Q: The target is ribonuclease VapC from the Rhizobium/Agrobacterium group, with this sequence: MVKVLFDTNIVIDVLKGVPPASDVLSSYPQRAVSIITWMEVMVGTPGALTDATRDFLRGFQLIGLDENVAEQAVILRQLHRLKLPDAVIWATAKVHGLSLLTRDTKGFPRQHPEIIVPYEV

The starting minibinder is: HPLTLNEQFLILAERIEEAEKRGDEKLLAETIKKAADVLLKMKKFNGLYLIFLRYLFRKHSDNEEIRKIGEEFERKFKEIIRRNQ

Computed backbone of the complex, before any changes:
Amino acid sequence: MVKVLFDTNIVIDVLKGVPPASDVLSSYPQRAVSIITWMEVMVGTPGALTDATRDFLRGFQLIGLDENVAEQAVILRQLHRLKLPDAVIWATAKVHGLSLLTRDTKGFPRQHPEIIVPYEV
Amino acid sequence: HPLTLNEQFLILAERIEEAEKRGDEKLLAETIKKAADVLLKMKKFNGLYLIFLRYLFRKHSDNEEIRKIGEEFERKFKEIIRRNQ
């Protein structure tokens, strides 16, 4: 059963070959990404590498933006003054009962138990 | 200025895509071999390029020449990782 949602910065670290990110990926073989993360990764991918990157992302469960996630994202945006993409990602984790793996300590307050910073760079 | 290894790899990646579209199996194998050799020269590991090559090795596993290129690449890559431990 999927228990973790990878934030965009963790996925990008994996794609760049950052060793602690690769270790985290191996530790969570059942893992998810928000549709926002999927889009952010694909936007940044060189054209010739698009199919390979899409294939890599098939290793994550893709979680869409439905009404429940959208409503929670609005609340989180208002309470924490997050950029909307970050609010959607956090809301996706909250609605689906997932831990959010992220390096972004400035946007995601660590006192919330679902927020996990698995390594520091 | 000469091309960096990163620039060389991305140029080869574009040529691989073109060879695939044309169905030119010999050019495809040759260009994949060159891209693999470029990655092996890189001192700093690039995870996306590795993912791309491994994707190509799986995609073209029916081509014996490409399969052999992939097997030799993985052998050399393992040796490089072992030596750097």
């Amino acid at each position: 059963m999927v228990k973790v949602l990878f934030d965009t910065n963790i996925v990008i670290d994996v794609l760049k070959g950052v060793p602690p990110a690769s270790d985290v990926l191996s530790s969570y073989p059942q893992r998810a990404v928000s549709i926002i993360t999927w889009m952010e990764v694909m936007v940044g991918t060189p054209g010739a590498l698009t199919d390979a990157t899409r294939d890599f992302l098939r290793g994550f469960q893709l979680i869409g933006l439905d009404e429940n996630v959208a409503e929670q994202a609005v609340i989180l945006r208002q309470l924490h003054r997050l950029k909307l993409p970050d609010a959607v990602i956090w809301a996706t984790a909250k609605v689906h009962g997932l831990s959010l793996l992220t390096r972004d300590t400035k946007g995601f307050p660590r006192q919330h138990p679902e927020i996990i910073v698995p390594y520091e760079v | 200025h000469p091309l960096t290894l990163n620039e060389q790899f991305l140029i080869l990646a574009e040529r691989i895509e073109e060879a695939e579209k044309r169905g030119d199996e010999k050019l495809l194998a040759e260009t994949i071999k060159k891209a693999a050799d470029v990655l092996l020269k890189m001192k700093k590991f690039n995870g996306l390029y590795l993912i791309f090559l491994r994707y190509l090795f799986r995609k073209h596993s029916d081509n014996e020449e490409i399969r052999k290129i992939g097997e030799e690449f993985e052998r050399k890559f393992k040796e490089i990782i072992r030596r750097n431990q």

A: All structures and binding effects here are computed predictions, with no experimental measurements behind them.

Q: What does E14Y do in the binder's first helix?

A: It is predicted to be strongly deleterious. Binder Glu14 only grazes target Ala48, and with tyrosine there the binder has no reliable placement on the target. The ring may be awkward at this edge of the site, but there are no contacts to confirm that. The starting design remains the template, meaning the best design so far, on which each variant is built.

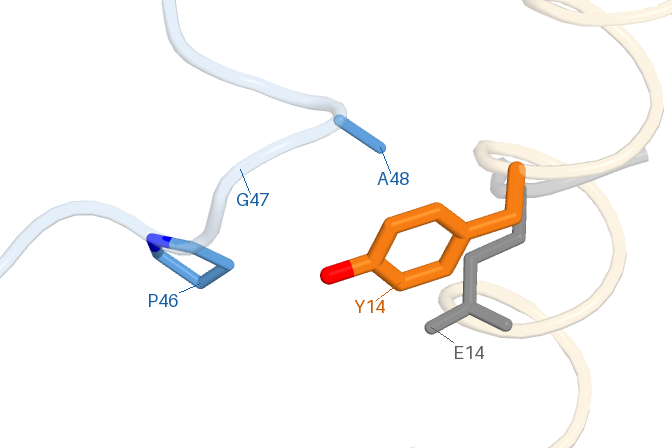
E14Y is shown by target Pro46, Gly47 and Ala48, with the old side chain gray, the new one orange and target residues blue. Dashes in these pictures mark polar contacts in a single prediction; the text goes by what most predictions agree on, which may be fewer bonds.

Q: What about Y49E/F52L, in the third helix?

A: This pair is also predicted to be strongly deleterious. In the template, binder Tyr49 and Phe52 both rest against target Leu49, and Phe52 also meets target Ala52. Leu52 keeps those partners and binder Ile51 picks up Ala52, but Glu49 has no lasting contact. Trading a ring for a charge beside a hydrophobic leucine probably costs packing, though the smaller side chain at 52 may share the blame.

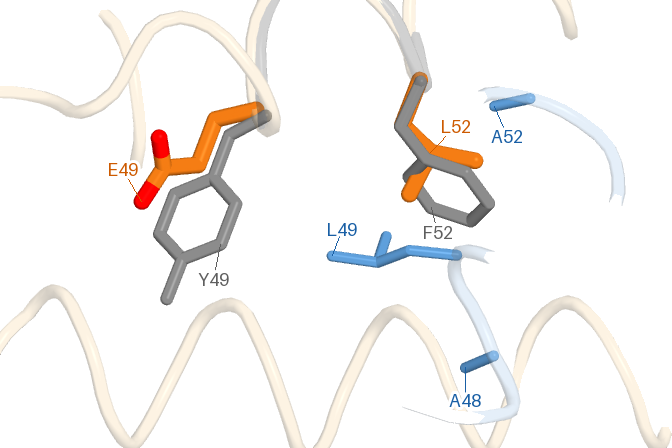
Y49E/F52L is shown with target Ala48, Leu49 and Ala52.

Q: How does L48Q/K78E fare?

A: It is predicted to be beneficial and becomes the template. In the third helix, binder Leu48 lies against target Leu15 and Leu49, and its backbone hydrogen-bonds to that of Leu15. Gln48 preserves all this and adds a hydrogen bond to target Thr53. Glutamine plausibly suits the spot because its methylenes can pack while its amide reaches a polar partner. Binder position 78, in the fourth helix, has no persistent target contact as either residue, but the effects of the two changes cannot be separated.

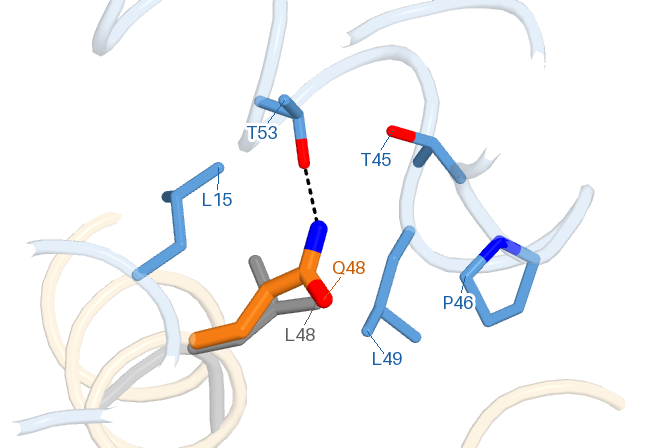
L48Q is shown among target Leu15, Thr45, Pro46, Leu49 and Thr53.

Q: And S61P, in a binder loop?

A: This change is predicted to be beneficial, so the template now carries L48Q/S61P/K78E. Neither serine nor proline engages the target here, which leaves the gain unexplained by contacts. Proline restricts the backbone and might steady the loop after the third helix.

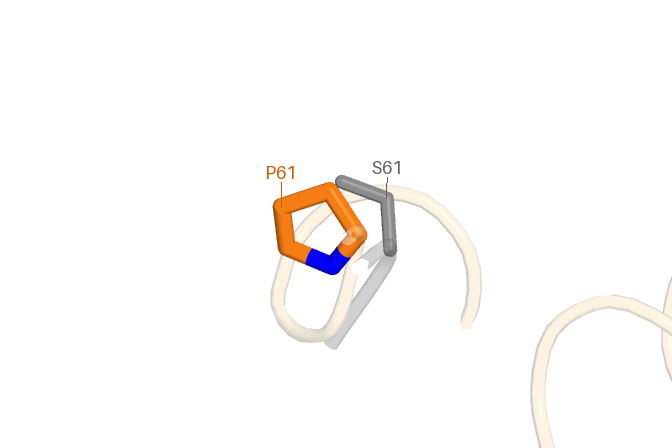
S61P is shown with no target residue near enough to draw.

Q: What happens with L39H, in the second helix?

A: It is predicted to be neutral and is not kept. Binder position 39 makes no sustained contact with the target before or after. Elsewhere, binder Phe45 settles against target Gly17, with no evident advantage.

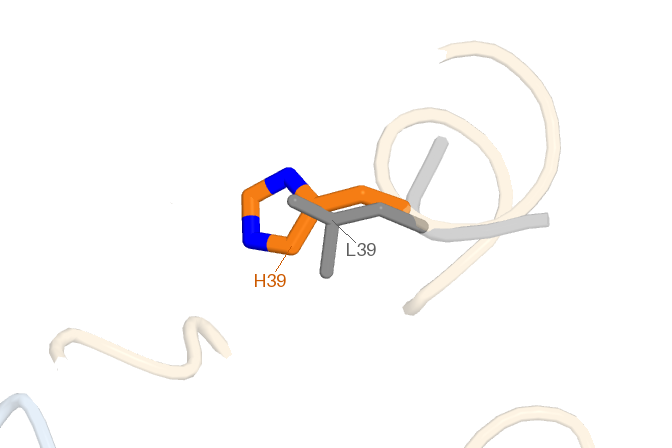
L39H is shown without any nearby target residue.

Q: What does Q48Y do?

A: Tyrosine is predicted to be deleterious. In the current template, binder Gln48 hydrogen-bonds to target Thr45 and Thr53, lies against Leu49 and bonds to the backbone of Leu15. Tyr48 spreads over target Leu15, Val41, Gly44, Thr45, Pro46 and Thr53, and bonds to the backbone of Val41, while binder Ile51 also reaches Thr53. However, the glutamine's hydrogen bonds disappear, as does a backbone bond between binder Gly47 and target Leu15. Broader packing apparently fails to repay those losses.

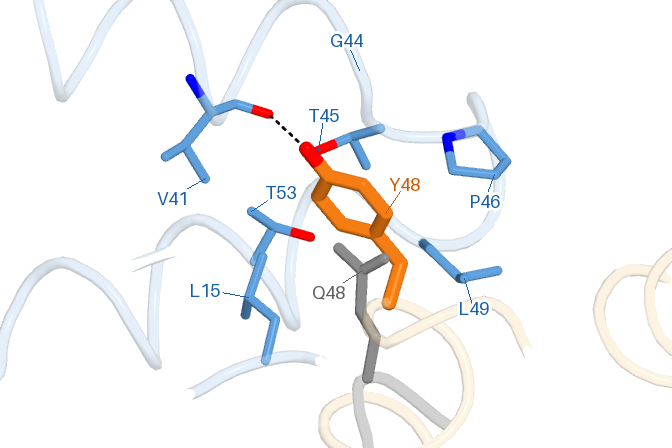
Q48Y is shown with target residues including Leu15, Val41, Thr45 and Thr53.

Q: And Q48N, at the same position?

A: That change is predicted to be strongly deleterious. Binder Asn48 keeps the hydrogen bond to target Thr45 and the packing with Leu49, but loses Thr53. The backbone bonds from binder positions 47 and 48 to target Leu15 also go, although binder Phe45 gains contact with target Lys16. Asparagine has the same amide on a chain one methylene shorter, so reach seems to matter as well as chemistry.

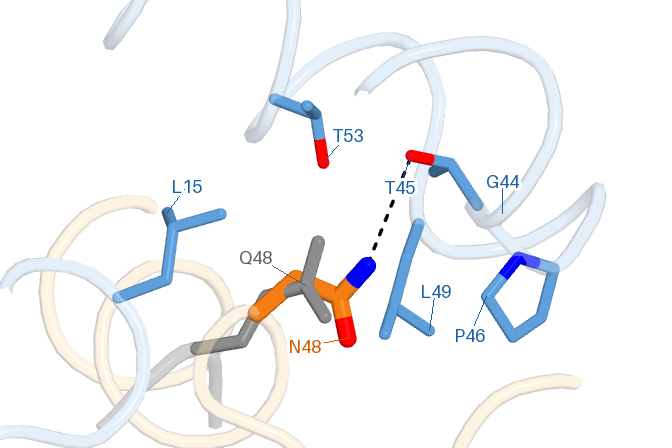
Q48N is shown with target residues including Leu15, Thr45, Leu49 and Thr53.

Q: How does L10F/E17R turn out, in the first helix?

A: The predicted effect is strongly deleterious. Binder Phe10 covers target Pro46 and Leu49, as Leu10 does, and binder Arg17 leans on target Ala48, which Glu17 only brushes. These contacts do not account for the drop. The ring's bulk or the charge reversal could be responsible.

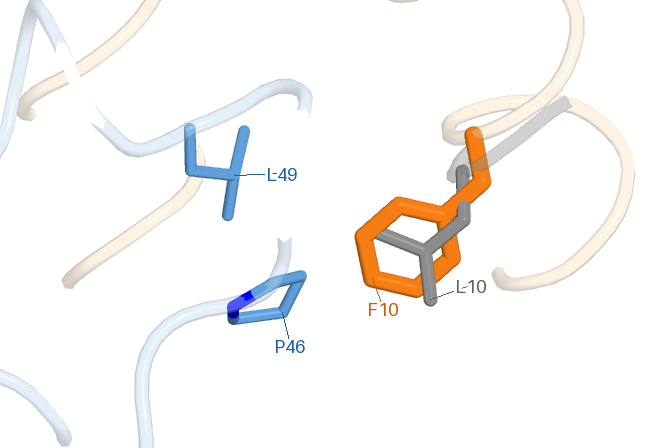
L10F is shown beside target Pro46 and Leu49.

Q: What about F45L, in the loop before the third helix?

A: It is predicted to be beneficial and joins the template. Binder Phe45 skims target Lys16, and Leu45 makes similarly faint contact with Lys16 and Gly17. No substantial new interaction explains the gain. Perhaps a smaller hydrophobic side chain sits more comfortably in this loop.

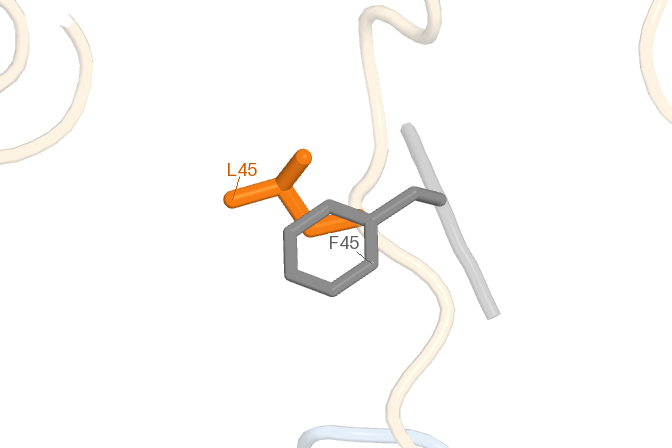
F45L is shown with no target residue close enough to include.

Q: On that template, what does Q48M do?

A: Methionine is predicted to be deleterious. Binder Met48 retains the backbone bond to target Leu15 and nestles among Leu15, Pro46 and Leu49, but lacks the glutamine's hydrogen bonds to target Thr45 and Thr53. Since the side chains are similar in length, this suggests that the polar tip itself contributes.

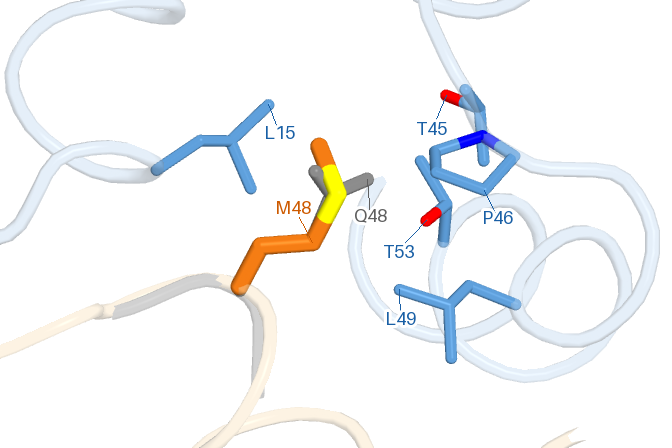
Q48M is shown among target Leu15, Thr45, Pro46, Leu49 and Thr53.

Q: What comes of E14D?

A: It is predicted to be neutral, and the template keeps Glu14. Aspartate carries the same charge on a shorter side chain, and either residue only just reaches target Ala48, so little changes at the interface.

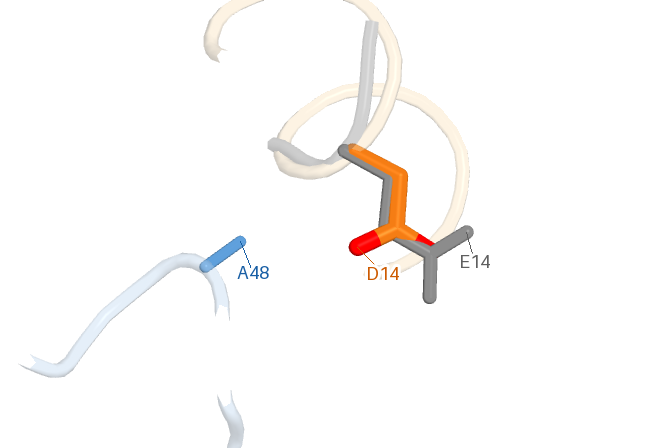
E14D is shown next to target Ala48.

Q: And E14Y/F52W?

A: Together they are predicted to be strongly deleterious. In the template, binder Glu14 grazes target Ala48 and binder Phe52 sits on target Leu49 and Ala52. The variant cannot be placed with confidence, so its contacts are unknown. E14Y alone is already predicted to damage the starting design, so this says little about tryptophan.

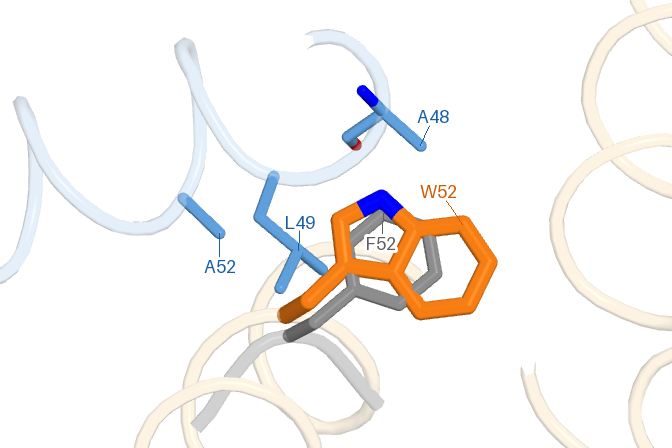
F52W is shown with target Ala48, Leu49 and Ala52.

Q: What does N46Y do, in the loop before the third helix?

A: It is predicted to be deleterious. Binder Asn46 lightly touches target Leu15 and Lys16, whereas Tyr46 keeps only the faint contact with Lys16. That difference explains little. Asparagine may better suit the backbone shape leading into the helix.

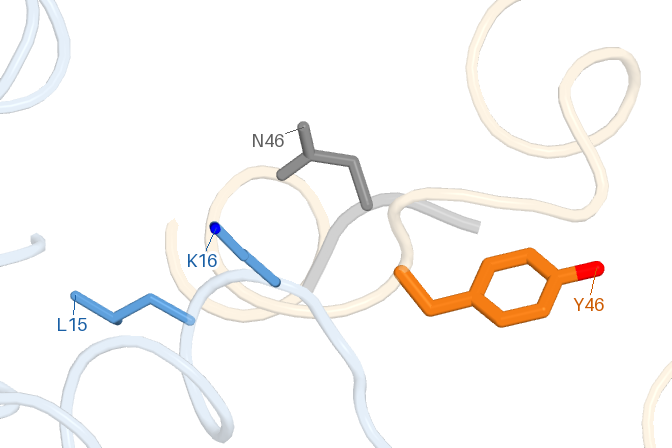
N46Y is shown near target Leu15 and Lys16.

Q: What does E14Y do by itself on the current template?

A: Again it is predicted to be strongly deleterious. This time there are contacts to read: where binder Glu14 hardly meets the target, Tyr14 lies against target Gly47 and Ala48 and hydrogen-bonds to that glycine's backbone. Those additions do not explain the loss. Since aspartate is tolerated, the position may favor a negative charge, modest size or both.

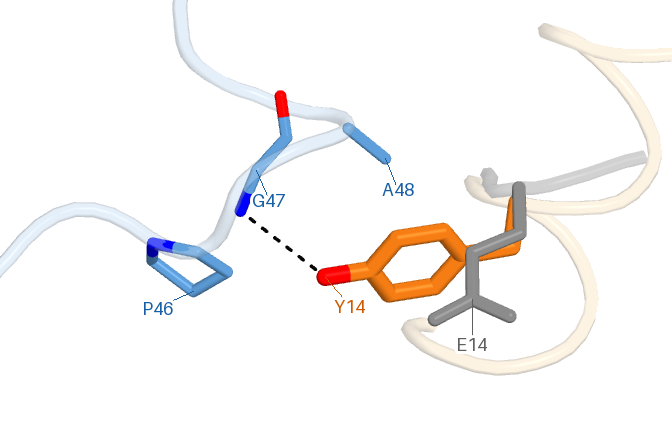
E14Y is shown with target Pro46, Gly47 and Ala48.

Q: How does Q48Y/F52W fare?

A: A strongly deleterious effect is predicted. The template's Gln48 bonds to target Leu15, Thr45 and Thr53, and its Phe52 covers target Leu49 and Ala52, but the variant has no dependable binding geometry. Enlarging side chains a helical turn apart may crowd this face, though the share due to tryptophan is uncertain.

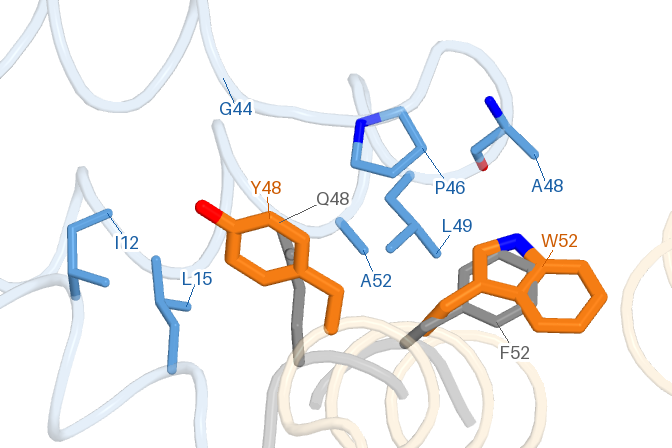
Q48Y/F52W is shown with target residues including Leu15, Pro46, Leu49 and Ala52.

Q: What about A13K/N46H?

A: This variant is predicted to be strongly deleterious. Binder Ala13, in the first helix, brushes target Ala48 and Leu49, while binder Asn46 skims target Leu15 and Lys16. After the changes, no trustworthy arrangement emerges. A long, charged lysine may fit poorly by that nonpolar patch, but either change could be at fault.

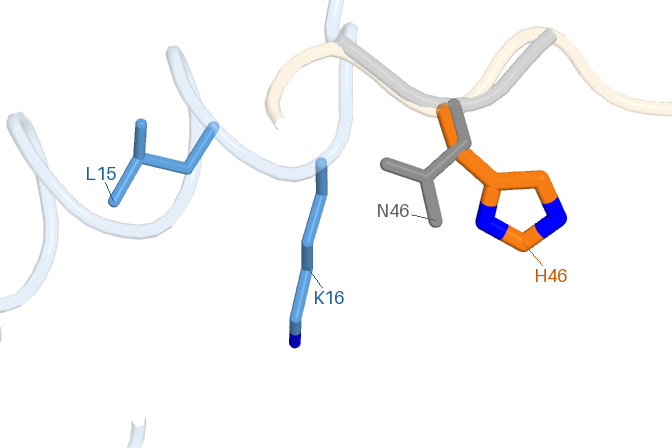
N46H is shown by target Leu15 and Lys16, with the variant laid onto the template's pose.

Q: And V38L, in the second helix?

A: It is predicted to be neutral and is left behind. Neither binder Val38 nor Leu38 holds a contact with the target, and the binder seems to accommodate the extra carbon.

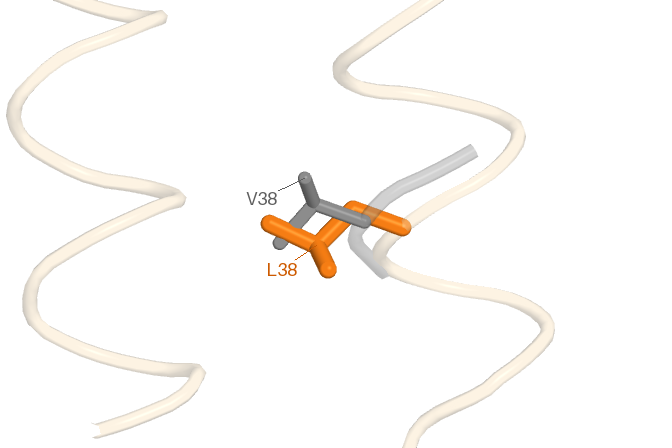
V38L is shown with no target residue in range.

Q: What does F52H do?

A: Histidine is predicted to be strongly deleterious. Binder His52 still meets target Leu49 and Ala52, as Phe52 does, but nearby binder Gln48 loses its packing with target Leu15 and its hydrogen bond to Thr45. A smaller, more polar ring is probably a poor cover for this hydrophobic patch, and it may unsettle its neighbor.

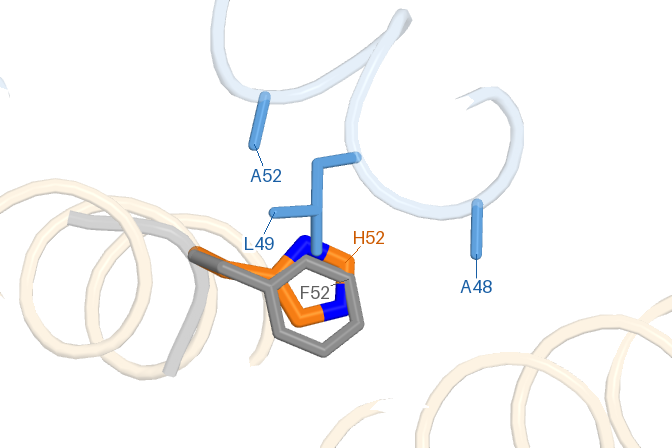
F52H is shown with target Ala48, Leu49 and Ala52.

Q: What happens with G47W, at the start of the third helix?

A: The change is predicted to be strongly deleterious. Binder Trp47 keeps the glycine's backbone bond to target Leu15 and adds packing against Leu15 and Gly17, so the contacts offer no clear cause. Glycine may be favored because the backbones approach closely here, where a large ring could introduce strain.

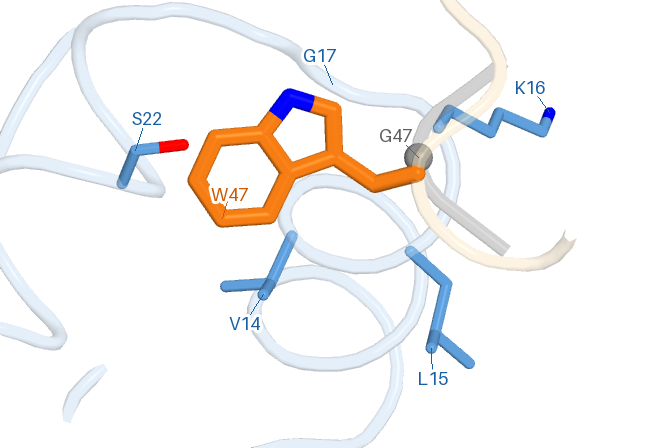
G47W is shown among target Val14, Leu15, Lys16, Gly17 and Ser22.

Q: Which design is best overall?

A: It is the template carrying F45L/L48Q/S61P/K78E. Together these changes are predicted to be strongly beneficial relative to the start, and the interface is modelled with confidence. Its sequence is: HPLTLNEQFLILAERIEEAEKRGDEKLLAETIKKAADVLLKMKKLNGQYLIFLRYLFRKHPDNEEIRKIGEEFERKFEEIIRRNQ

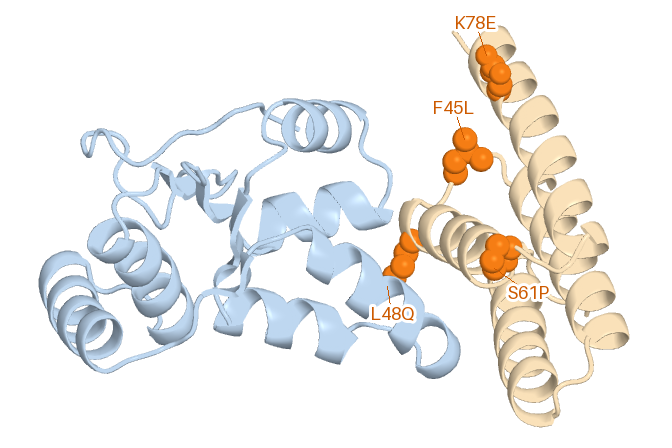
The final complex is shown with the target pale blue, the binder pale orange and the changed side chains as orange spheres.

Q: What does this target want from a binder?

A: The predictions favor an interface carried by the binder's third helix. At its start, Gly47 and Gln48 bond to the backbone of target Leu15. Glutamine appears to have both the length and the polar tip to reach target Thr45 and Thr53 while packing against Leu15 and Leu49. Asparagine, methionine and tyrosine are all predicted to do worse.

Target Leu49 is surrounded by binder Leu10, Tyr49 and Phe52, with Leu10 also meeting target Pro46 and Phe52 meeting target Ala52. Hydrophobic surfaces seem preferred here, most clearly at binder position 52. Further along, binder Ile51 rests on target Phe56, binder Tyr55 lies over target Asp51, Ala52 and Asp55, and binder Arg58 forms a salt bridge with Asp55. That suggests an aliphatic, an aromatic and a positive side chain respectively, although no variant tests them.

Outside this core, the predictions favor binder Leu45, Asn46 and Pro61, and an acidic residue at 14. They argue against large rings at binder positions 14, 46, 47 and 48, even where the ring adds contacts, and against changes that give up the backbone bonds to target Leu15.